# Nanobody design against an acyl carrier protein

The target is the acyl carrier protein of Adonisia turfae.

Target sequence: MNALQPMNVLMDILYELGIPTDELNPDSFLYKDLQLDSTEIVEVAVVLKQKFGVRIKLEGRRDKTLSEVCDLINSSISKDSENAS

Starting nanobody, numbered sequentially along the chain: QVQLVESGGGLVQPGGSLRLSCVASGFTFDTGRANWFRQAPGKEREFVAGVRFRPGSTYYADSVKGRFTVSRDDAKNTVYLQMNSLKPEDTGVYYCKRYIPGRLESLWGQGTQVTVSS

Backbone model:
């Protein structure tokens, strides 16, 4: 497996947090399906920053799927590369 | 310094009951989740049940719903797995797992053997 692919890293984070593997699909929603709380959302963001060097805002009223989180990660990597001061 | 220790396993007849304990040392069960997994001979480790400490909700694999109950005793820093109506397919080594905030990896206990046999 490619250890730095966003989806693989994201699923590893969620598995380590204690989310059942049956619920870990690209279409799974963070709040509705995985039932993450605010502490868990913060921890996901912390680990993503450690792994990819990106700051992703995951909190808020709009629920996101794992695929959408991966899209945000990839978009943020691209912006960091273009905007590095 | 940090560890999880499972206990309460044993040999039991089908239809019997056991209560497993998972005691945490070096940290407190106060946020996040603690999960029970099991591994039967020749099979992969599988999720059984867990608790999300805030708000305290529990969740279960379909194969154990209605038979197993997760509970906790905060004063003893312990999570329990009450296993009722045990079946031979419940046989395996049961592990407690807990993610430590700020680390990428989970902490696992040593496991406790559960054998359901006539």
């Amino acid at each position: 497996m490619n250890a730095l692919q966003p989806m693989n890293v994201l699923m590893d984070i969620l598995y380590e947090l204690g989310i059942p593997t049956d619920e870990l699909n690209p279409d799974s929603f963070l709040y509705k399906d995985l039932q993450l709380d605010s502490t868990e959302i913060v921890e996901v963001a912390v680990v993503l920053k450690q792994k990819f060097g990106v700051r992703i805002k995951l909190e808020g009223r709009r629920d996101k799927t794992l695929s959408e989180v991966c899209d945000l990660i990839n978009s943020s990597i691209s912006k960091d590369s273009e905007n590095a001061s | 310094q940090v560890q999880l220790v499972e206990s309460g396993g044993g040999l039991v007849q089908p239809g019997g009951s056991l209560r497993l304990s998972c005691v945490a040392s070096g940290f407190t069960f106060d946020t996040g989740r603690a999960n029970w997994f099991r591994q039967a001979p020749g099979k992969e480790r599988e999720f059984v049940a867990g608790v999300r400490f805030r708000p305290g909700s529990t969740y279960y694999a379909d194969s154990v719903k209605g038979r197993f109950t997760v509970s906790r005793d905060d004063a003893k820093n312990t999570v329990y797995l009450q296993m009722n109506s045990l079946k031979p397919e419940d046989t395996g080594v049961y592990y407690c797992k807990r993610y430590i905030p700020g680390r990428l990896e989970s902490l696992w206990g040593q496991g406790t053997q559960v054998t359901v046999s006539s």

All structures and binding outcomes here come from computed models of the complex, and none is measured.

## 1. G32→D, K97→L, P101→K and L104→I

In the binder's CDR3, K97 hydrogen-bonds to the backbone of target Y15 and E16, P101 grazes target E43, and L104 rests on target K51. In CDR1, G32 just reaches target E40.

Predicted binding is much weaker, with no reliable pose. Leucine cannot make the lysine's hydrogen bonds, and aspartate may be repelled by the acidic target surface.

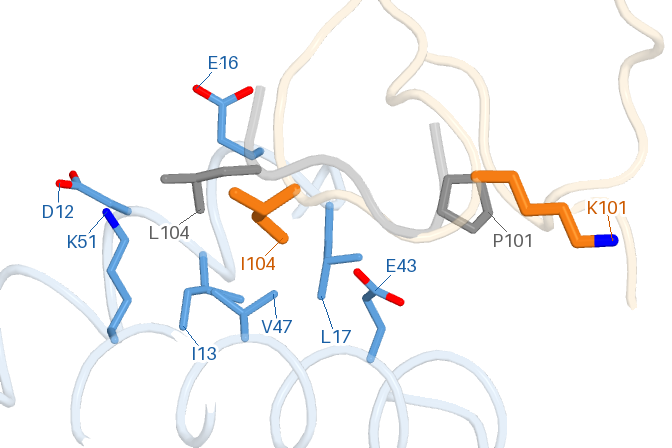
L104→I and P101→K superposed near target E16, E43, V47 and K51, with old side chains gray, new ones orange and target residues blue. Dashes in these pictures mark polar contacts in a single prediction; the text follows the consensus of the predictions, so the two can differ.

## 2. Y99→F and P101→L

Binder Y99, in CDR3, lies against the target's helical residues E16, L17 and E43 and hydrogen-bonds to E43, which binder P101 only brushes.

The modelled interface deteriorates sharply, leaving no trustworthy placement. Phenylalanine lacks the tyrosine hydroxyl, a possible cause, though either replacement could contribute.

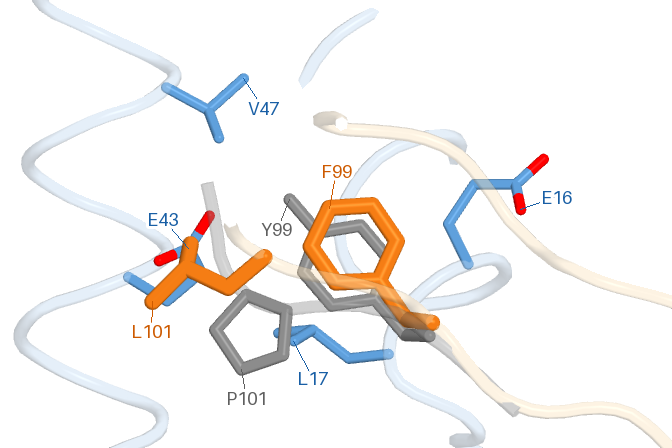
Y99→F and P101→L superposed beside target E16, L17 and E43.

## 3. T31→N, R52→T, R54→A and P101→L

Binder T31, in CDR1, has no steady contact. In CDR2, R52 lies on target loop residue Q35 and hydrogen-bonds to its backbone, while R54 skims target D37. Binder P101 grazes target E43.

Predicted binding is much stronger, and all four replacements enter the running best. Binder N31 now meets target T39, L101 leans on target E43, and T52 and A54 touch only lightly. Binder G32 gains a backbone hydrogen bond to target D37, S57 bonds to target Q35, and R33 reaches target L17. Binder F37's contact and K97's bond with target Y15 are lost. Trimming the arginines may let the loops settle closer, but no replacement is isolated.

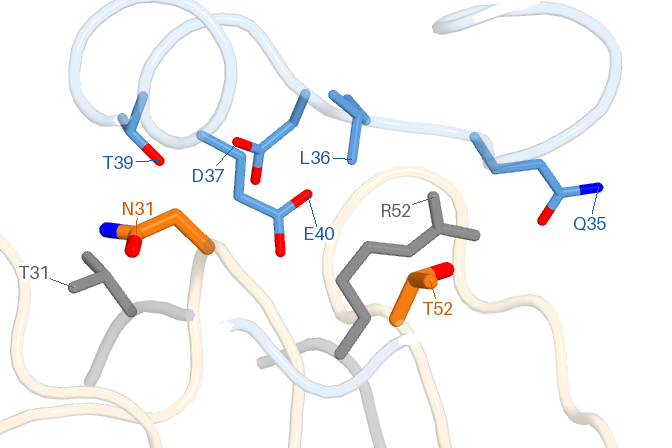
R52→T and T31→N near target Q35, D37 and T39.

## 4. P55→G and Y99→F

Binder P55, in CDR2, makes no lasting contact, whereas Y99 covers target E16, L17 and E43 and bonds to E43.

The predicted effect is negative. Binder G55 stays clear of the target, and F99 keeps the ring contacts without the hydrogen bond. The missing hydroxyl is the likelier cause, since it suits a carboxylate partner.

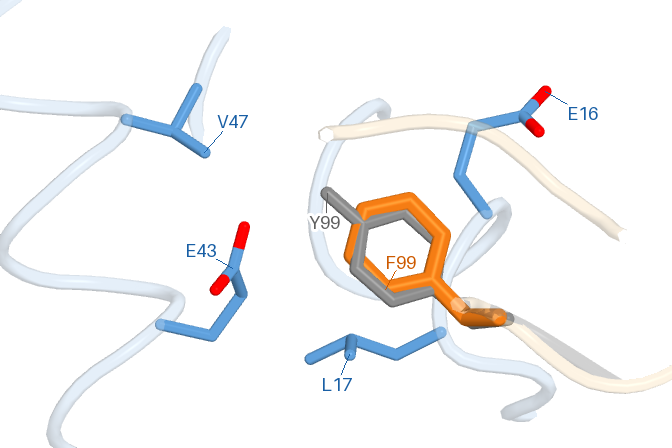
Y99→F among target E16, L17, E43 and V47.

## 5. G32→N and R33→V

Binder G32 bonds through its backbone to target D37. Its neighbor R33 lies along target L17, G18 and I19, hydrogen-bonds to the backbone of target L34 and Q35, and forms a salt bridge with target E40.

The pair is predicted to be severely damaging, and no dependable pose emerges. Valine has neither arginine's reach nor its charge and hydrogen-bond donors, which probably matters greatly here.

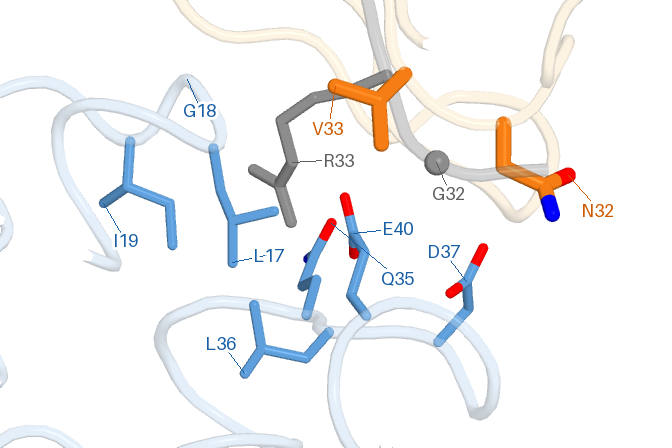
R33→V and G32→N superposed near target L17, Q35, D37 and E40.

## 6. N35→T and Y99→F

Binder N35, in CDR1, sits against target loop residue G18 and hydrogen-bonds to its backbone. Binder Y99 supplies its ring contacts and its bond to target E43.

This mutant is predicted to bind more weakly. Both new residues keep their packing but lose the hydrogen bonds, and binder G102 loses its backbone bond to target E43. Similar shape apparently does not make up for missing polar contacts.

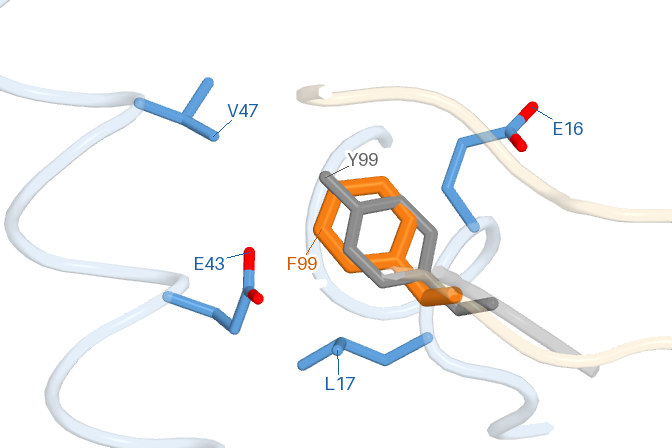
Y99→F with target E16, L17 and E43.

## 7. N31→S and R33→M

Binder N31 touches target T39, and R33 links the target's G18 loop to L34, Q35 and E40.

The predicted effect is strongly negative. The nanobody adopts another pose, with S31 out of steady contact and M33 touching only target L17. Methionine is long but uncharged, suggesting that length alone cannot replace this arginine.

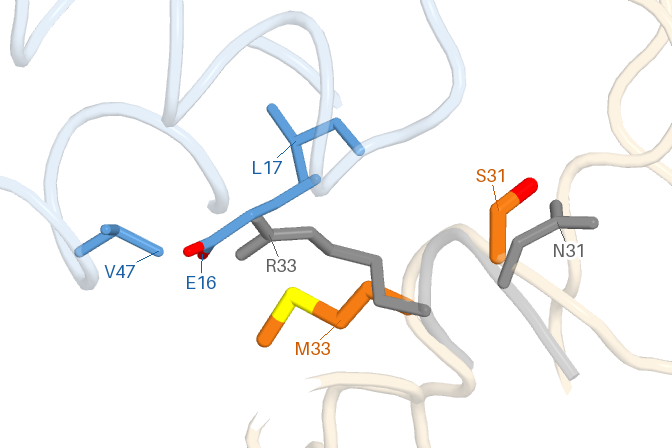
R33→M and N31→S superposed near target E16, L17 and V47.

## 8. N35→Y, Y59→R, Y99→R and G102→P

In the running best, binder N35 and CDR2 residue Y59 both bond to the backbone of target G18, and Y59 also rests on target P20. Binder Y99 and G102 bond to target E43.

Predicted binding is far weaker, and the placement is uncertain. Proline has no backbone NH to donate, and tyrosine may crowd position 35. Added positive charge does not compensate, even on this acidic target.

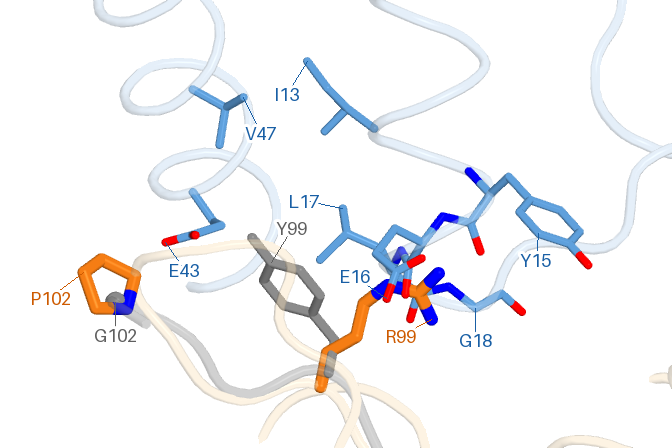
Y99→R and G102→P superposed near target E16, L17 and E43.

## 9. G32→T, R33→K, S57→Q and S106→G

Binder G32 bonds to target D37, R33 to target L34, Q35 and E40, S57 to target Q35, and S106, in CDR3, to target E16.

The modelled interface deteriorates greatly, with no credible pose. Lysine keeps the charge but lacks the branched guanidinium group that lets arginine reach several acceptors at once. The other replacements could matter as much.

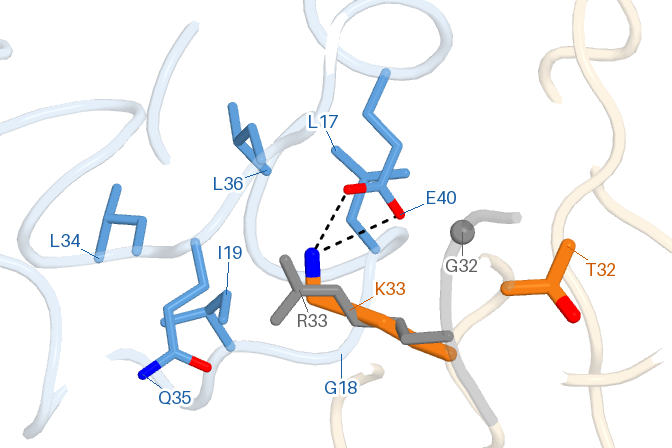
R33→K and G32→T near target L34, Q35 and E40.

## 10. G32→Y, Y99→T, L101→A and L104→K

Binder G32 bonds to target D37. Along CDR3, Y99 and L101 lie against target E43, and L104 now sits on target V47.

The mutant is predicted to bind much more weakly. In a different pose, binder T99 touches target L17, A101 touches target Y15, and Y32 has no steady partner. Binder K104 meets target I19 and bonds backbone to backbone with target G18. Smaller side chains at 99 and 101 may leave CDR3 poorly seated.

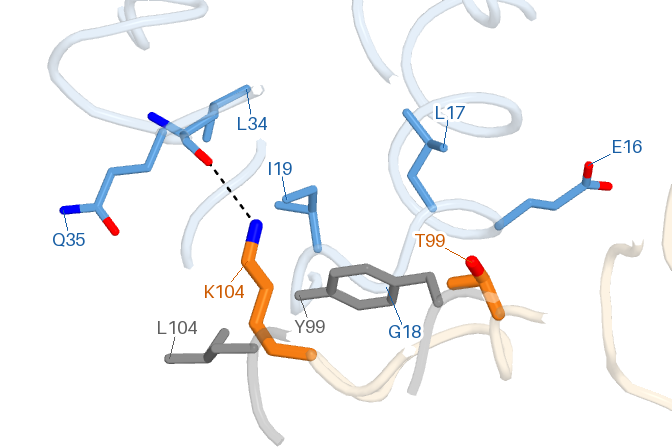
L104→K and Y99→T superposed near target L17, G18 and I19.

## 11. N35→K, Y59→Q, Y99→P and L104→M

Binder N35 and Y59 hold the backbone of target G18, Y99 spans target E16, L17 and E43, and L104 contacts target V47.

These replacements are predicted to be very damaging, and the model finds no convincing arrangement. Losing both aromatic rings plausibly removes much of the packing, and proline may distort CDR3.

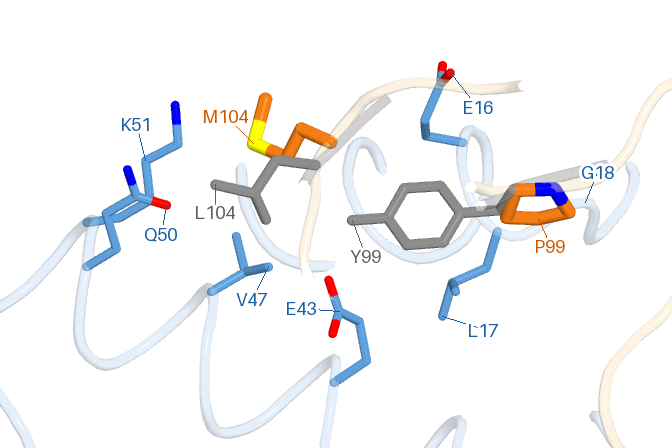
L104→M and Y99→P superposed near target E16, L17, E43 and V47.

## 12. N31→L and N35→H

Binder N31 rests on target T39, while N35 bonds to the backbone of target G18.

Predicted binding is much weaker, without a reliable pose. Histidine can hydrogen-bond, but its ring may fit badly where the small amide approaches the target backbone. Leucine's share is unknown.

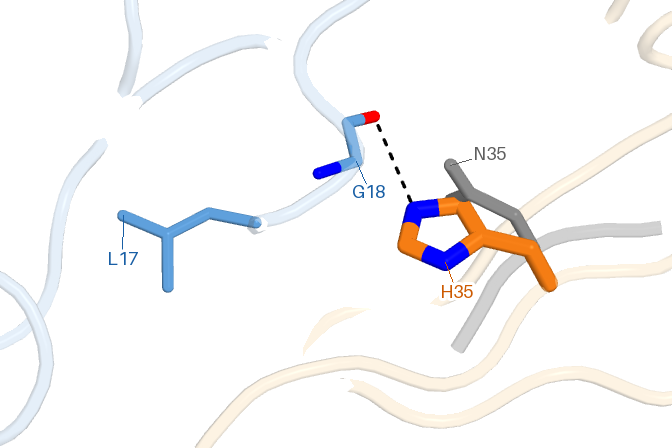
N35→H beside target L17 and G18.

## 13. N31→S, A34→M, T52→K and A54→S

Binder N31 contacts target T39, and A34, in CDR1, has no steady partner. Binder T52 and A54 brush target Q35 and D37, respectively.

The modelled interface deteriorates. Binder K52 forms salt bridges with target D37 and E40, and F37 regains target Y15, but S31, M34 and S54 make no lasting contact. Binder G32 loses its bond to target D37, and R33 loses target L17 and its bond to target Q35. The new salt bridges may come at the expense of CDR1's fit.

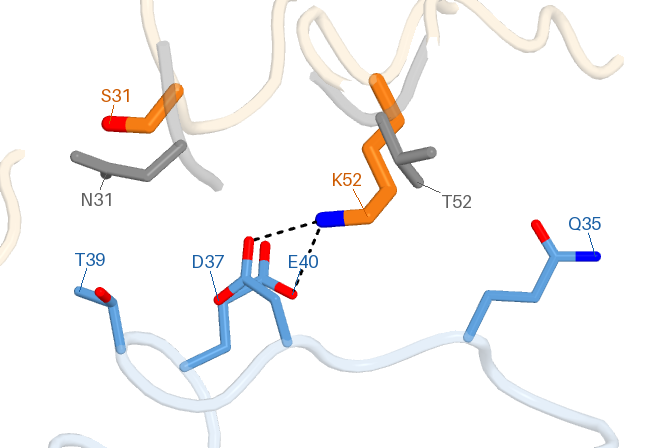
T52→K and N31→S near target D37, T39 and E40.

## 14. R33→Y, Y59→L, Y99→K and L101→Y

Binder R33 pairs with target E40 and the nearby backbone, Y59 contacts target G18 and P20, and Y99 and L101 meet target E43.

The predicted effect is heavily negative. The pose changes, putting binder Y33 on target I19 and P20, L59 on target Y15, and Y101 on target Q35. Binder K99 takes over target E40 and the Q35 backbone. That pocket seems to attract a cation, though filling it from CDR3 sacrifices the earlier arrangement.

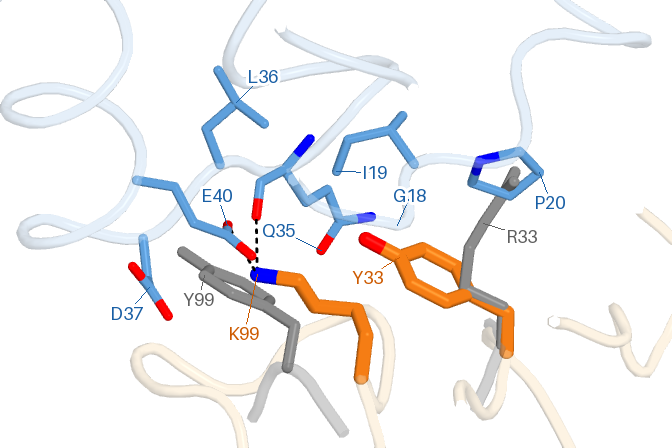
R33→Y and Y99→K superposed near target I19, P20, Q35 and E40.

## 15. G32→N, N35→H, A54→H and Y99→V

Binder G32 bonds to target D37, which A54 grazes. Binder N35 and Y99 bond to target G18 and E43, respectively.

This combination is predicted to bind far more weakly and has no dependable pose. It likely adds bulk at close approaches while removing the ring and hydroxyl from position 99.

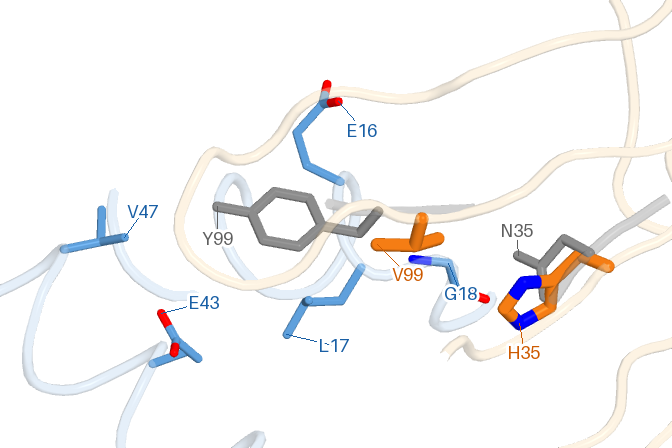
Y99→V and N35→H near target L17, G18 and E43.

## 16. G32→Y and S106→N

Binder G32 uses its backbone to bond to target D37, and S106 hydrogen-bonds to target E16.

Predicted binding is much weaker, and the pose cannot be trusted. Every mutant replacing G32 so far fares very poorly, suggesting a need for glycine's small size or flexibility, although it is never changed alone. Asparagine may also miss the serine's bonding geometry.

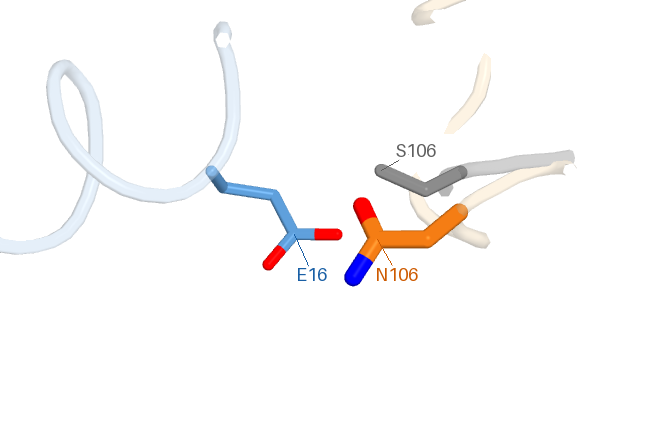
S106→N superposed beside target E16.

## 17. P55→G and S57→N

Both positions lie in the binder's CDR2, where P55 has no steady contact and S57 hydrogen-bonds to target Q35.

The modelled interface improves, and both replacements join the running best. Binder G55 remains out of contact, while N57 lies against target Q35 without the hydrogen bond. These contacts do not explain the gain, though the loop may sit more comfortably. Since P55→G also appears in mutant 4, that loss points more toward Y99→F.

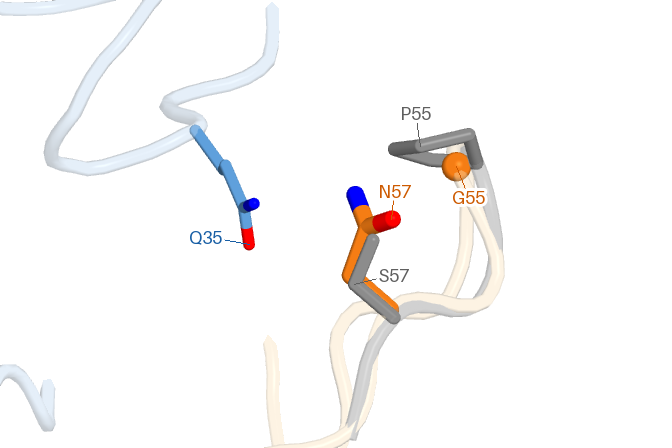
S57→N and P55→G with target Q35.

## 18. Y59→D and L104→N

Binder Y59 bonds to target G18 and covers target P20. In the running best, L104 lies against target I13 and E16.

The pair is predicted to be highly damaging, with no credible placement. Both replacements remove nonpolar surface, and aspartate may be repelled by nearby target E23.

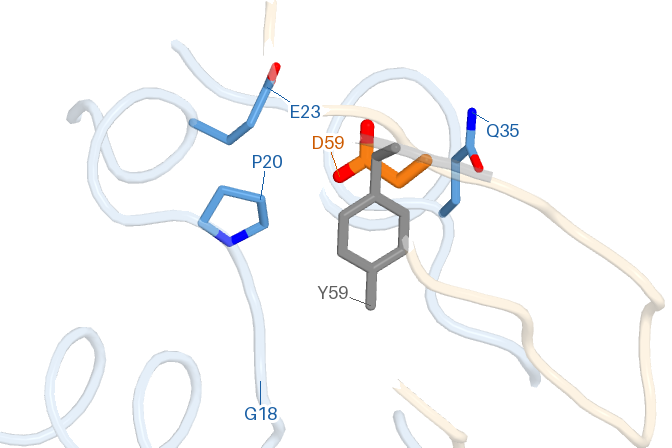
Y59→D near target G18, P20 and E23.

## 19. N35→T and Y99→F

The replacements of mutant 6 return on the updated running best, where binder N35 still bonds to target G18 and Y99 to target E43.

Predicted binding is again weaker. Binder T35 and F99 keep their packing and lose those bonds, reinforcing the inference that the polar groups matter.

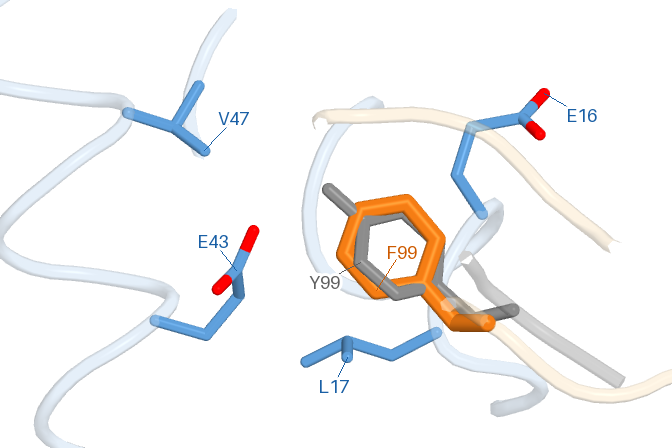
Y99→F against target E16, L17 and E43.

## The overall best design

Mutant 17 is the overall best, carrying T31→N, R52→T, R54→A, P55→G, S57→N and P101→L. It is predicted to bind much more tightly than the starting nanobody, and its modelled interface is moderately confident.

Final sequence: QVQLVESGGGLVQPGGSLRLSCVASGFTFDNGRANWFRQAPGKEREFVAGVTFAGGNTYYADSVKGRFTVSRDDAKNTVYLQMNSLKPEDTGVYYCKRYILGRLESLWGQGTQVTVSS

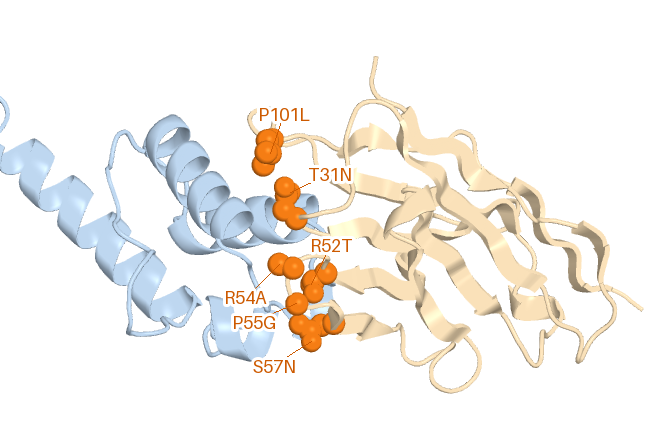
The final complex, with the target pale blue, the binder pale orange and side chains that differ from the start as orange spheres.

## What this target wants from a binder

The predictions favor a binder that pairs with the target's acidic side chains and exposed loop backbone, though every mutant changes several residues, so individual roles are inferred. Central to this is arginine at binder position 33, reaching target E40 and the backbone of L34 and Q35, with glycine at 32 beside target D37. Asparagine at 35 and tyrosine at 59 bond to target G18, while that tyrosine and binder framework residue F47 cover target P20.

On the target helices, the models favor tyrosine at binder position 99, with its hydroxyl, and glycine at 102 to engage target E43. Binder K97 and S106 bond to target E16, and leucines at 101 and 104 add packing. In CDR2, compact, uncharged residues at 52, 54, 55 and 57 accompany the gains.

The predictions disfavor replacing binder R33, enlarging positions 32 or 35, stripping hydrogen-bonding groups from 35 and 99, and adding acidic residues at the interface. Nor do they reward positive charge for its own sake, as new salt bridges can accompany a weaker modelled interface when the existing fit is disturbed.